A lone lysine stands at one end of an otherwise largely acidic, mostly helical site on the DUF1330 domain-containing protein of Reichenbachiella sp., the target here for an antibody Fv. All structures and binding changes described are computational predictions, not observations.

Target sequence: MEKVILVVLATINPLEKEAANHYMTQANEMFKSVGAKPLYKYPLEKQFIGKLNIQMTAAIEFPNQKSFDAVFESEAYQQLIPDREKGFSFLNAYISKPAAK

Starting design: VH: EVQLQESGPSLVKPSQTLSLTCSVTGDSITIFTWSWIRKFPGNKLEYMGYIDSSGSTKYHPSLKSRISITRDTSKNQYYLQLNSVTTEDTATYYCARGLLTYWGQGTSVTVSS VL: DIVLTQSPATLSVTPGDSVSLSCRASQSVSSSLHWYQQKSHESPRLLIKYASRSNSGIPSRFSGSGSGTDFTLSINSVETEDFGMYFCQQSNNPPRTFGGGTKLEIK

Co-folded model of the target and the binder:
């Protein structure tokens, strides 16, 4: 089964840090529960090129499409969306595939 | 590809228990959230409740005294029981996965003497 | 419960017309608003999830917009197979609720 990569670019809303932290903690527990694992997580310290204000980037590898769907279709994840919307001034997530070797 | 198929009686008498089966192929029912939805005459849809991957259930508050959703993982089936039915429970009943991405064909149930 | 009000109740159009269907929530549902199509004798079909994301296999003439309380499903150049019922559904606050539907019919 083909692995699924979730790539996230995000900036925390400084007025809503508790919502951001709750979302990240709970989402990461859900990822772990289906066998997903972090590939990387970096704070972005300085902007080198561009104008987009991004504080962090991460990638999470899911074992397959079904494990990805099981998380993002769950009621538990749906209940986190308000905290995601409130806690981040910017959040983009992208679905990708492992690089060809 | 996941497929869902509802089965059960098409006619139930008032005060009896309505029992429906959803047979699932293509996915394990231990992985996703599995729901029951009904459509009343007049096109009103009601989300009845779900059973999640851990076997935990959640029900619509108006139904919680009468509804039970259970599963049999060895048969890859999950079930609806609705106790003490009335004519107001006449509807088409659907099973569905997750965000209601996949639906069964629906089964029509009439509650009548 | 969050009430979703769809308007109009019926929309009569000629194939080729472009149309917009409205869904208004009684309180904010953020982006957790989804659109379904149900044709006669068929099960509902998910068209748009999270207000604006097309489900896999859905024709590009379907698009969604909005957030909070006001949402729109747009159909650019209606085709004959598009006639049927359209429902919105929110998943922000339990219990999940559906709108009353908009019937899209041939003029």
């Amino acid at each position: 089964m083909e692995k699924v990569i979730l790539v996230v670019l995000a900036t925390i809303n400084p007025l809503e840090k508790e919502a951001a932290n709750h979302y990240m903690t709970q989402a990461n527990e859900m990822f772990k529960s289906v066998g997903a694992k972090p590939l990387y997580k970096y704070p972005l310290e300085k902007q080198f090129i561009g104008k987009l204000n991004i504080q962090m980037t991460a990638a999470i590898e899911f074992p397959n499409q079904k494990s990805f769907d099981a998380v993002f279709e769950s009621e538990a994840y749906q209940q986190l969306i308000p905290d995601r919307e409130k806690g981040f001034s910017f959040l983009n997530a992208y679905i990708s595939k492992p690089a060809a070797k | 590809e996941v497929q869902l198929q509802e089965s059960g009686p098409s006619l139930v008498k008032p005060s009896q228990t309505l029992s429906l089966t959803c047979s699932v192929t293509g996915d394990s029912i231990t992985i996703f959230t599995w729901s029951w939805i009904r459509k009343f005459p007049g096109n009103k849809l009601e989300y009845m409740g779900y059973i999640d991957s851990s076997g935990s259930t959640k029900y619509h508050p108006s139904l919680k005294s009468r509804i039970s959703i259970t599963r049999d993982t060895s048969k890859n089936q999950y079930y609806l029981q609705l106790n003490s039915v009335t004519t107001e429970d006449t509807a088409t009943y659907y099973c569905a996965r997750g965000l209601l991405t996949y639906w069964g064909q629906g089964t029509s149930v009439t509650v009548s003497s | 419960d969050i009430v979703l009000t769809q308007s109009p109740a019926t929309l009569s159009v000629t194939p080729g017309d472009s149309v917009s269907l409205s869904c208004r929530a009684s309180q904010s549902v953020s982006s957790s608003l989804h659109w379904y199509q149900q044709k006669s004798h068929e099960s509902p079909r998910l068209l748009i999830k999270y207000a604006s994301r097309s489900n896999s296999g859905i024709p590009s003439r379907f698009s969604g917009s909005g957030s909070g309380t006001d949402f729109t499903l747009s159909i650019n150049s209606v085709e004959t197979e598009d006639f049927g019922m359209y429902f919105c559904q929110q998943s922000n606050n339990p219990p999940r609720t559906f709108g009353g539907g908009t019937k899209l019919e041939i003029k």

Binder residues carry the prefix H: (heavy chain) or L: (light chain), and target residues have none. Numbering is sequential along each chain and follows no antibody scheme.

The first trial, H:D52->R, loosens the predicted hold on the target. The aspartate has no stable partner there, and the arginine variant cannot be placed reliably, so contacts do not explain the loss. The starting design stands.

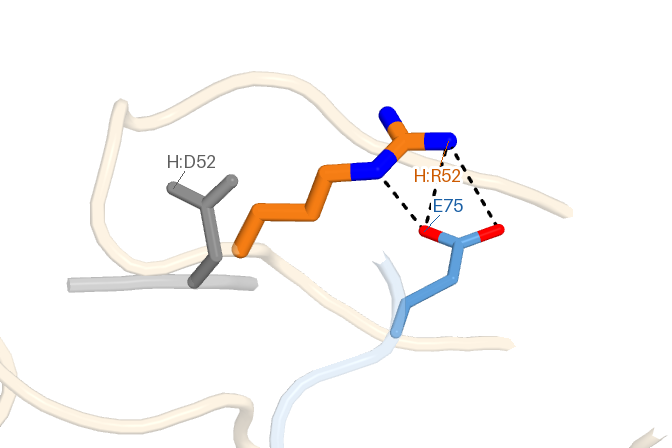
H:D52->R beside target E75, with the old side chain gray, the new one orange and the target blue. In every panel, a dashed line is a polar contact in that particular model; the text counts only contacts that most of the models share.

Under L:Y50->L, the modelled interaction is essentially unaffected. The tyrosine hydrogen-bonds to Q78 and the backbone of F72 and rests against I81, whereas leucine makes no lasting contact. Why losing these costs so little is unclear. The tyrosine stays.

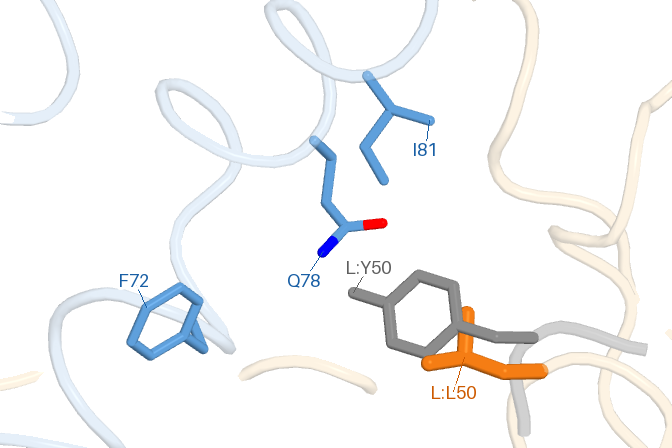
L:Y50->L with target F72, Q78 and I81.

With H:F32->L, the binder is predicted to bind far less readily. The phenylalanine lies against K66, D69 and A70, and with leucine the complex has no dependable arrangement. A broad, flat ring probably covers this stretch of helix better than a branched side chain. The edit is dropped.

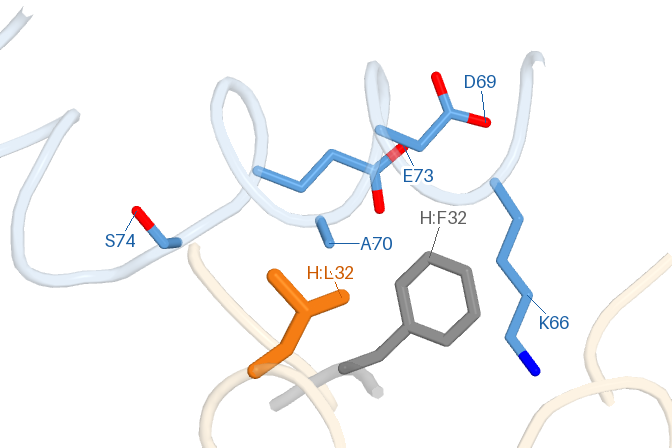
H:F32->L with target K66, D69, A70, E73 and S74.

The H:R97->N variant is expected to bind far less tightly than the starting design and is rejected. The arginine forms a salt bridge with E73, which a short, neutral asparagine cannot reproduce. That loss may be why the variant finds no convincing position on the target.

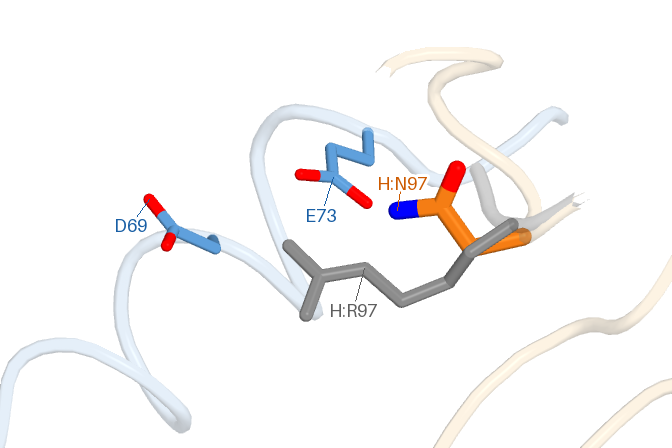
H:R97->N, laid onto the earlier design's pose, with target D69 and E73.

L:N92->R tightens the computed hold. The asparagine only grazes P82, while the arginine packs against it and forms a salt bridge with E85. Length and positive charge both seem useful where a proline lies near a glutamate. This becomes the best design so far.

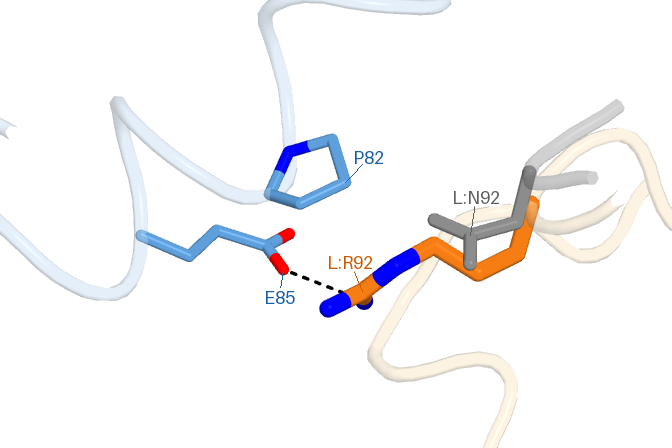
L:N92->R with target P82 and E85.

Under H:D27->G, the predicted interaction is strongly disfavoured. Glycine removes the salt bridge to K66, the site's lysine, and leaves the binder's placement uncertain. The lost charge pair is a likely cause, perhaps along with a more flexible loop. The aspartate is retained.

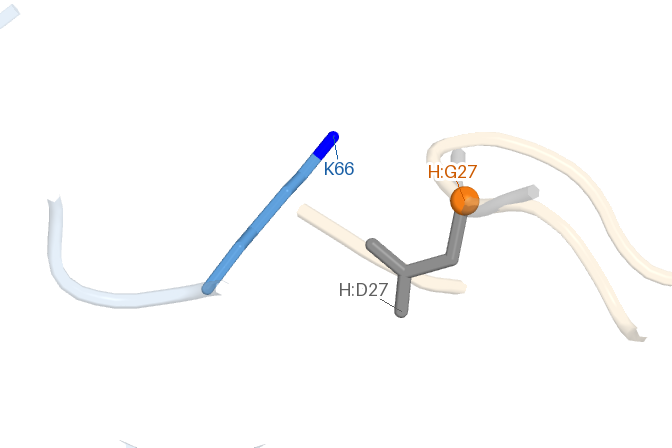
H:D27->G with target K66.

Given H:T33->I, the modelled binder engages far less readily. The threonine lightly touches S74 and E75, and the isoleucine variant has no trustworthy fit. A larger, wholly nonpolar side chain may be ill suited to this polar spot. The edit is discarded.

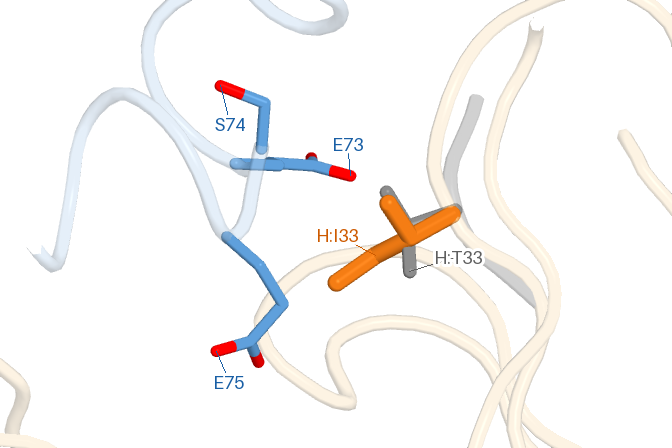
H:T33->I, laid onto the earlier design's pose, with target E73, S74 and E75.

A variant combining H:I31->W and L:Y50->W is predicted to bind less tightly than the best design so far. The heavy-chain tryptophan lies against V34, K66, S67 and A70, where isoleucine merely brushed K66 and A70. The light-chain tryptophan gives up the tyrosine's hydrogen bond to Q78 and its packing on I81, only skimming those residues and F72. Added contact in one place thus guarantees no overall gain, though neither edit can be blamed alone. Both are dropped.

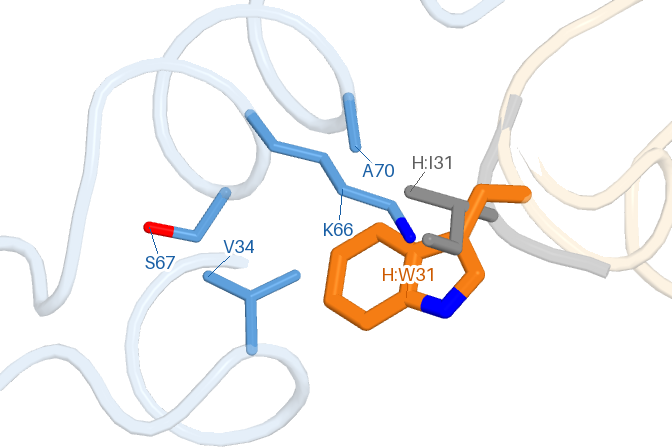
H:I31->W with target V34, K66, S67 and A70.

L:R96->N leaves the computed hold looser. The salt bridge to E75 becomes a hydrogen bond, which suggests that this glutamate is better served by an opposite charge than by a neutral amide. The arginine remains.

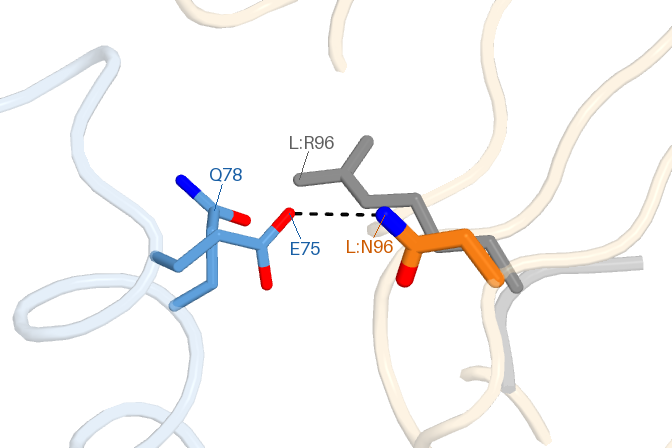
L:R96->N with target E75 and Q78.

Under H:I31->V together with L:R53->I, the predicted interaction is favoured. Valine keeps isoleucine's faint contact with A70 and loses that with K66, while neither residue at L:53 engages the target steadily. These contacts do not account for the gain, and the credit cannot be divided. Both edits are carried forward.

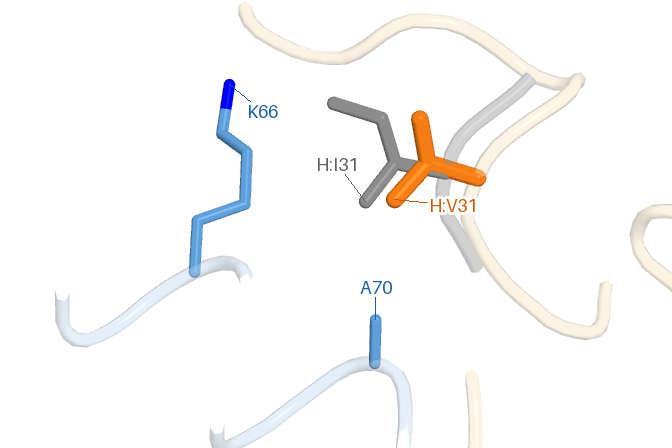
H:I31->V with target K66 and A70.

With H:T33->D, the binder is expected to bind more readily. Where threonine hardly met S74 and E75, aspartate packs against S74 and hydrogen-bonds to the E75 backbone. An acid near glutamates looks unpromising, but a carboxylate can accept a hydrogen bond from a backbone amide. Isoleucine cannot, which may explain their opposite outcomes. The edit joins the best design so far.

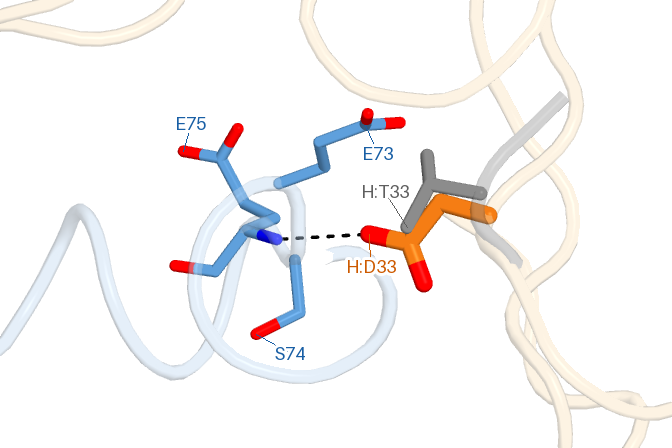
H:T33->D with target E73, S74 and E75.

The variant bearing L:S30->G and L:R92->S is computed to bind about as tightly as the best design so far. The hydrogen bond from L:S30 and the salt bridge from L:R92, both to E85, disappear. Glycine just grazes E85, and the new serine only brushes Q79 and P82. However, L:S31 now hydrogen-bonds to E85 through backbone and side chain, and L:P94 settles against Q79, plausibly compensating. Neither edit is kept.

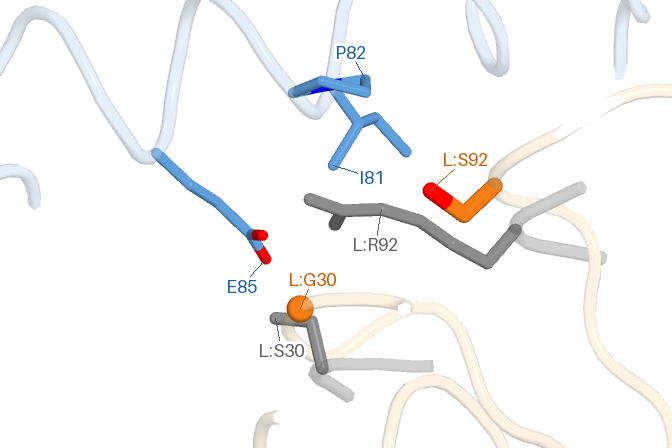
L:R92->S and L:S30->G with target I81, P82 and E85.

H:F32->S with L:S32->V leaves the predicted hold far looser. The ring's packing along K66, D69, A70 and E73 shrinks to a slight touch on A70. Valine packs against Q78 and I81, where serine scarcely reached I81. Nearby, L:S31 gains hydrogen bonds to E85 and L:H34 bonds to Q78, while L:Y50 loses its bond to Q78 and L:R92 its salt bridge. The earlier leucine result points to the missing ring, although this trial does not separate the edits. Both are rejected.

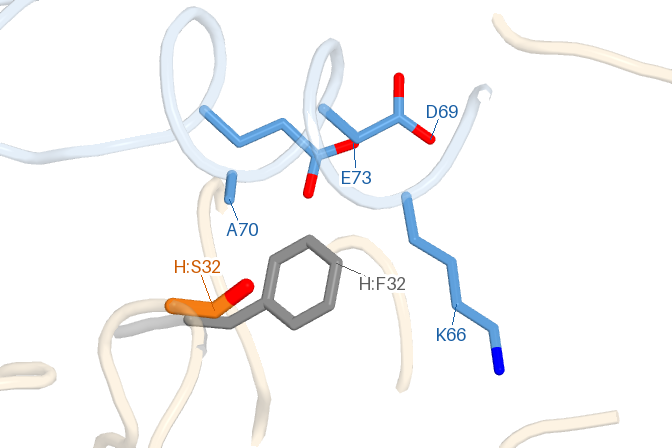
H:F32->S with target K66, D69, A70 and E73.

Under H:T101->A, the modelled interaction is about the same. The threonine hydrogen-bonds to E73 and packs against it, while alanine has no steady contact, and L:P94 gains packing on Q79. The threonine may be dispensable because H:R97 already pairs with E73. The edit is not adopted.

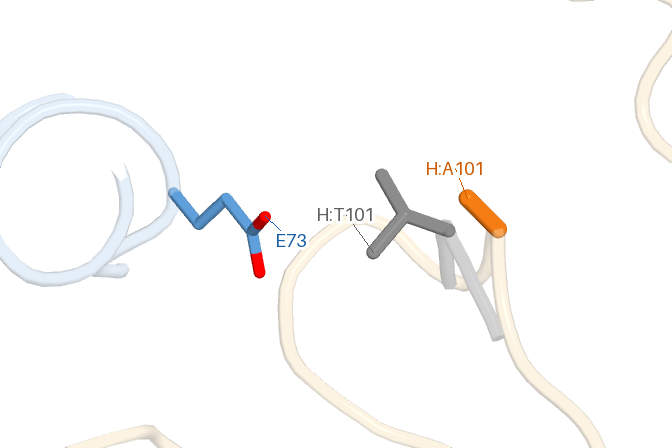
H:T101->A with target E73.

With H:D33->S and L:R92->Q, the binder is predicted to bind far less readily. Serine loses the packing on S74 and the backbone hydrogen bond, keeping only a trace of contact with E75. Glutamine loses the E85 salt bridge and hardly meets P82. Hydrogen bonds regained from L:Y50 to the F72 backbone and from L:S91 to Q78 apparently fail to compensate. L:R92 was replaced without net cost earlier, hinting that the aspartate matters more, but that was also a paired edit. Neither edit is kept.

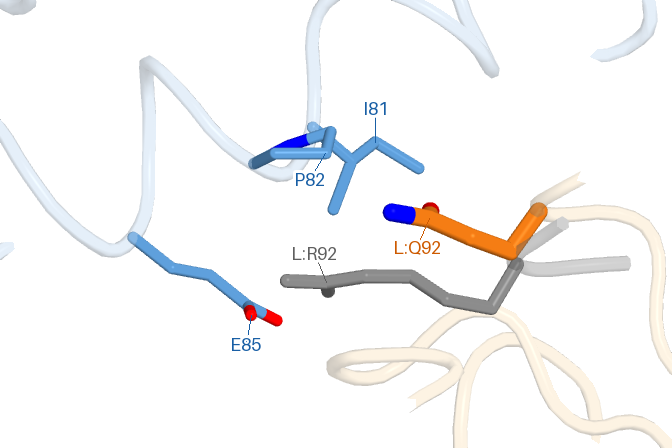
L:R92->Q with target I81, P82 and E85.

The H:F32->D variant is expected to bind far less tightly than the best design so far, and its position on the target is unresolved. Aspartate removes the ring that spans K66, D69, A70 and E73, and would probably be repelled by the acids among them. The phenylalanine stays.

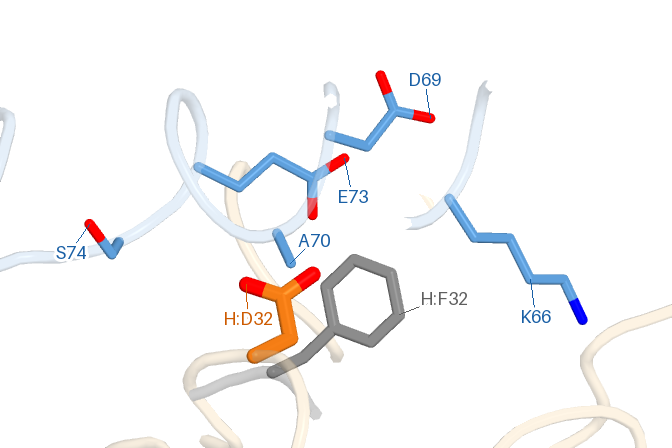
H:F32->D, laid onto the earlier design's pose, with target K66, D69, A70, E73 and S74.

L:S91->N leaves the computed hold much as it was. Serine and asparagine each make only marginal contact with Q78, consistent with a position that contributes little. The serine is retained.

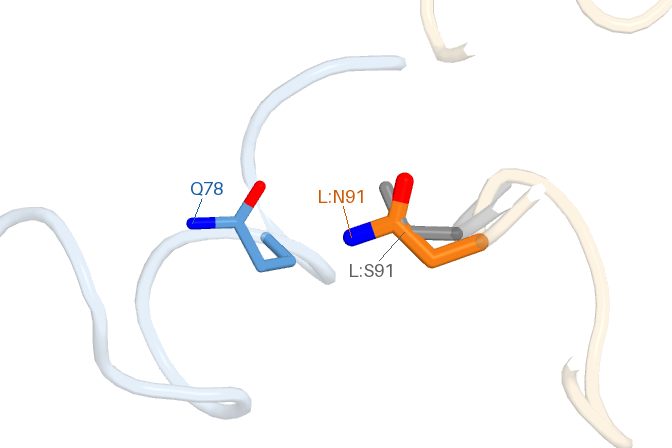
L:S91->N with target Q78.

The best design overall carries H:I31->V, H:T33->D, L:R53->I and L:N92->R. It is predicted to bind far better than the start, with moderate confidence in the modelled interface.

Final design: VH: EVQLQESGPSLVKPSQTLSLTCSVTGDSITVFDWSWIRKFPGNKLEYMGYIDSSGSTKYHPSLKSRISITRDTSKNQYYLQLNSVTTEDTATYYCARGLLTYWGQGTSVTVSS VL: DIVLTQSPATLSVTPGDSVSLSCRASQSVSSSLHWYQQKSHESPRLLIKYASISNSGIPSRFSGSGSGTDFTLSINSVETEDFGMYFCQQSRNPPRTFGGGTKLEIK

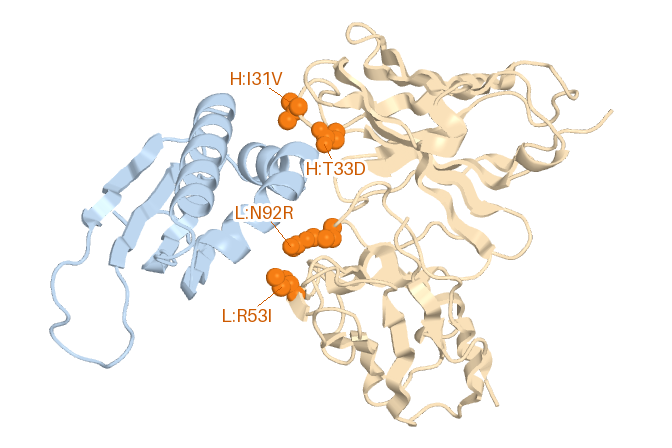
The final complex, with the target pale blue, the binder pale orange and side chains that differ from the start as orange spheres.

Against this target, the predictions favour an aromatic ring at H:F32, lying along the helix from K66 to E73, supported by complementary charges: H:D27 for K66, H:R97 for E73 and L:R96 for E75. They also favour aspartate at H:33, where it reaches the E75 backbone, and arginine over asparagine at L:92, although neighbouring hydrogen bonds to E85 may substitute. H:V31 and L:I53 are supported only as a pair, while L:Y50, L:S91 and H:T101 tolerate the single replacements tried. The predictions argue against putting leucine or a small polar residue in place of the H:F32 ring, placing hydrophobic bulk at H:33, or neutralising the charged partners of K66, E73 and E75.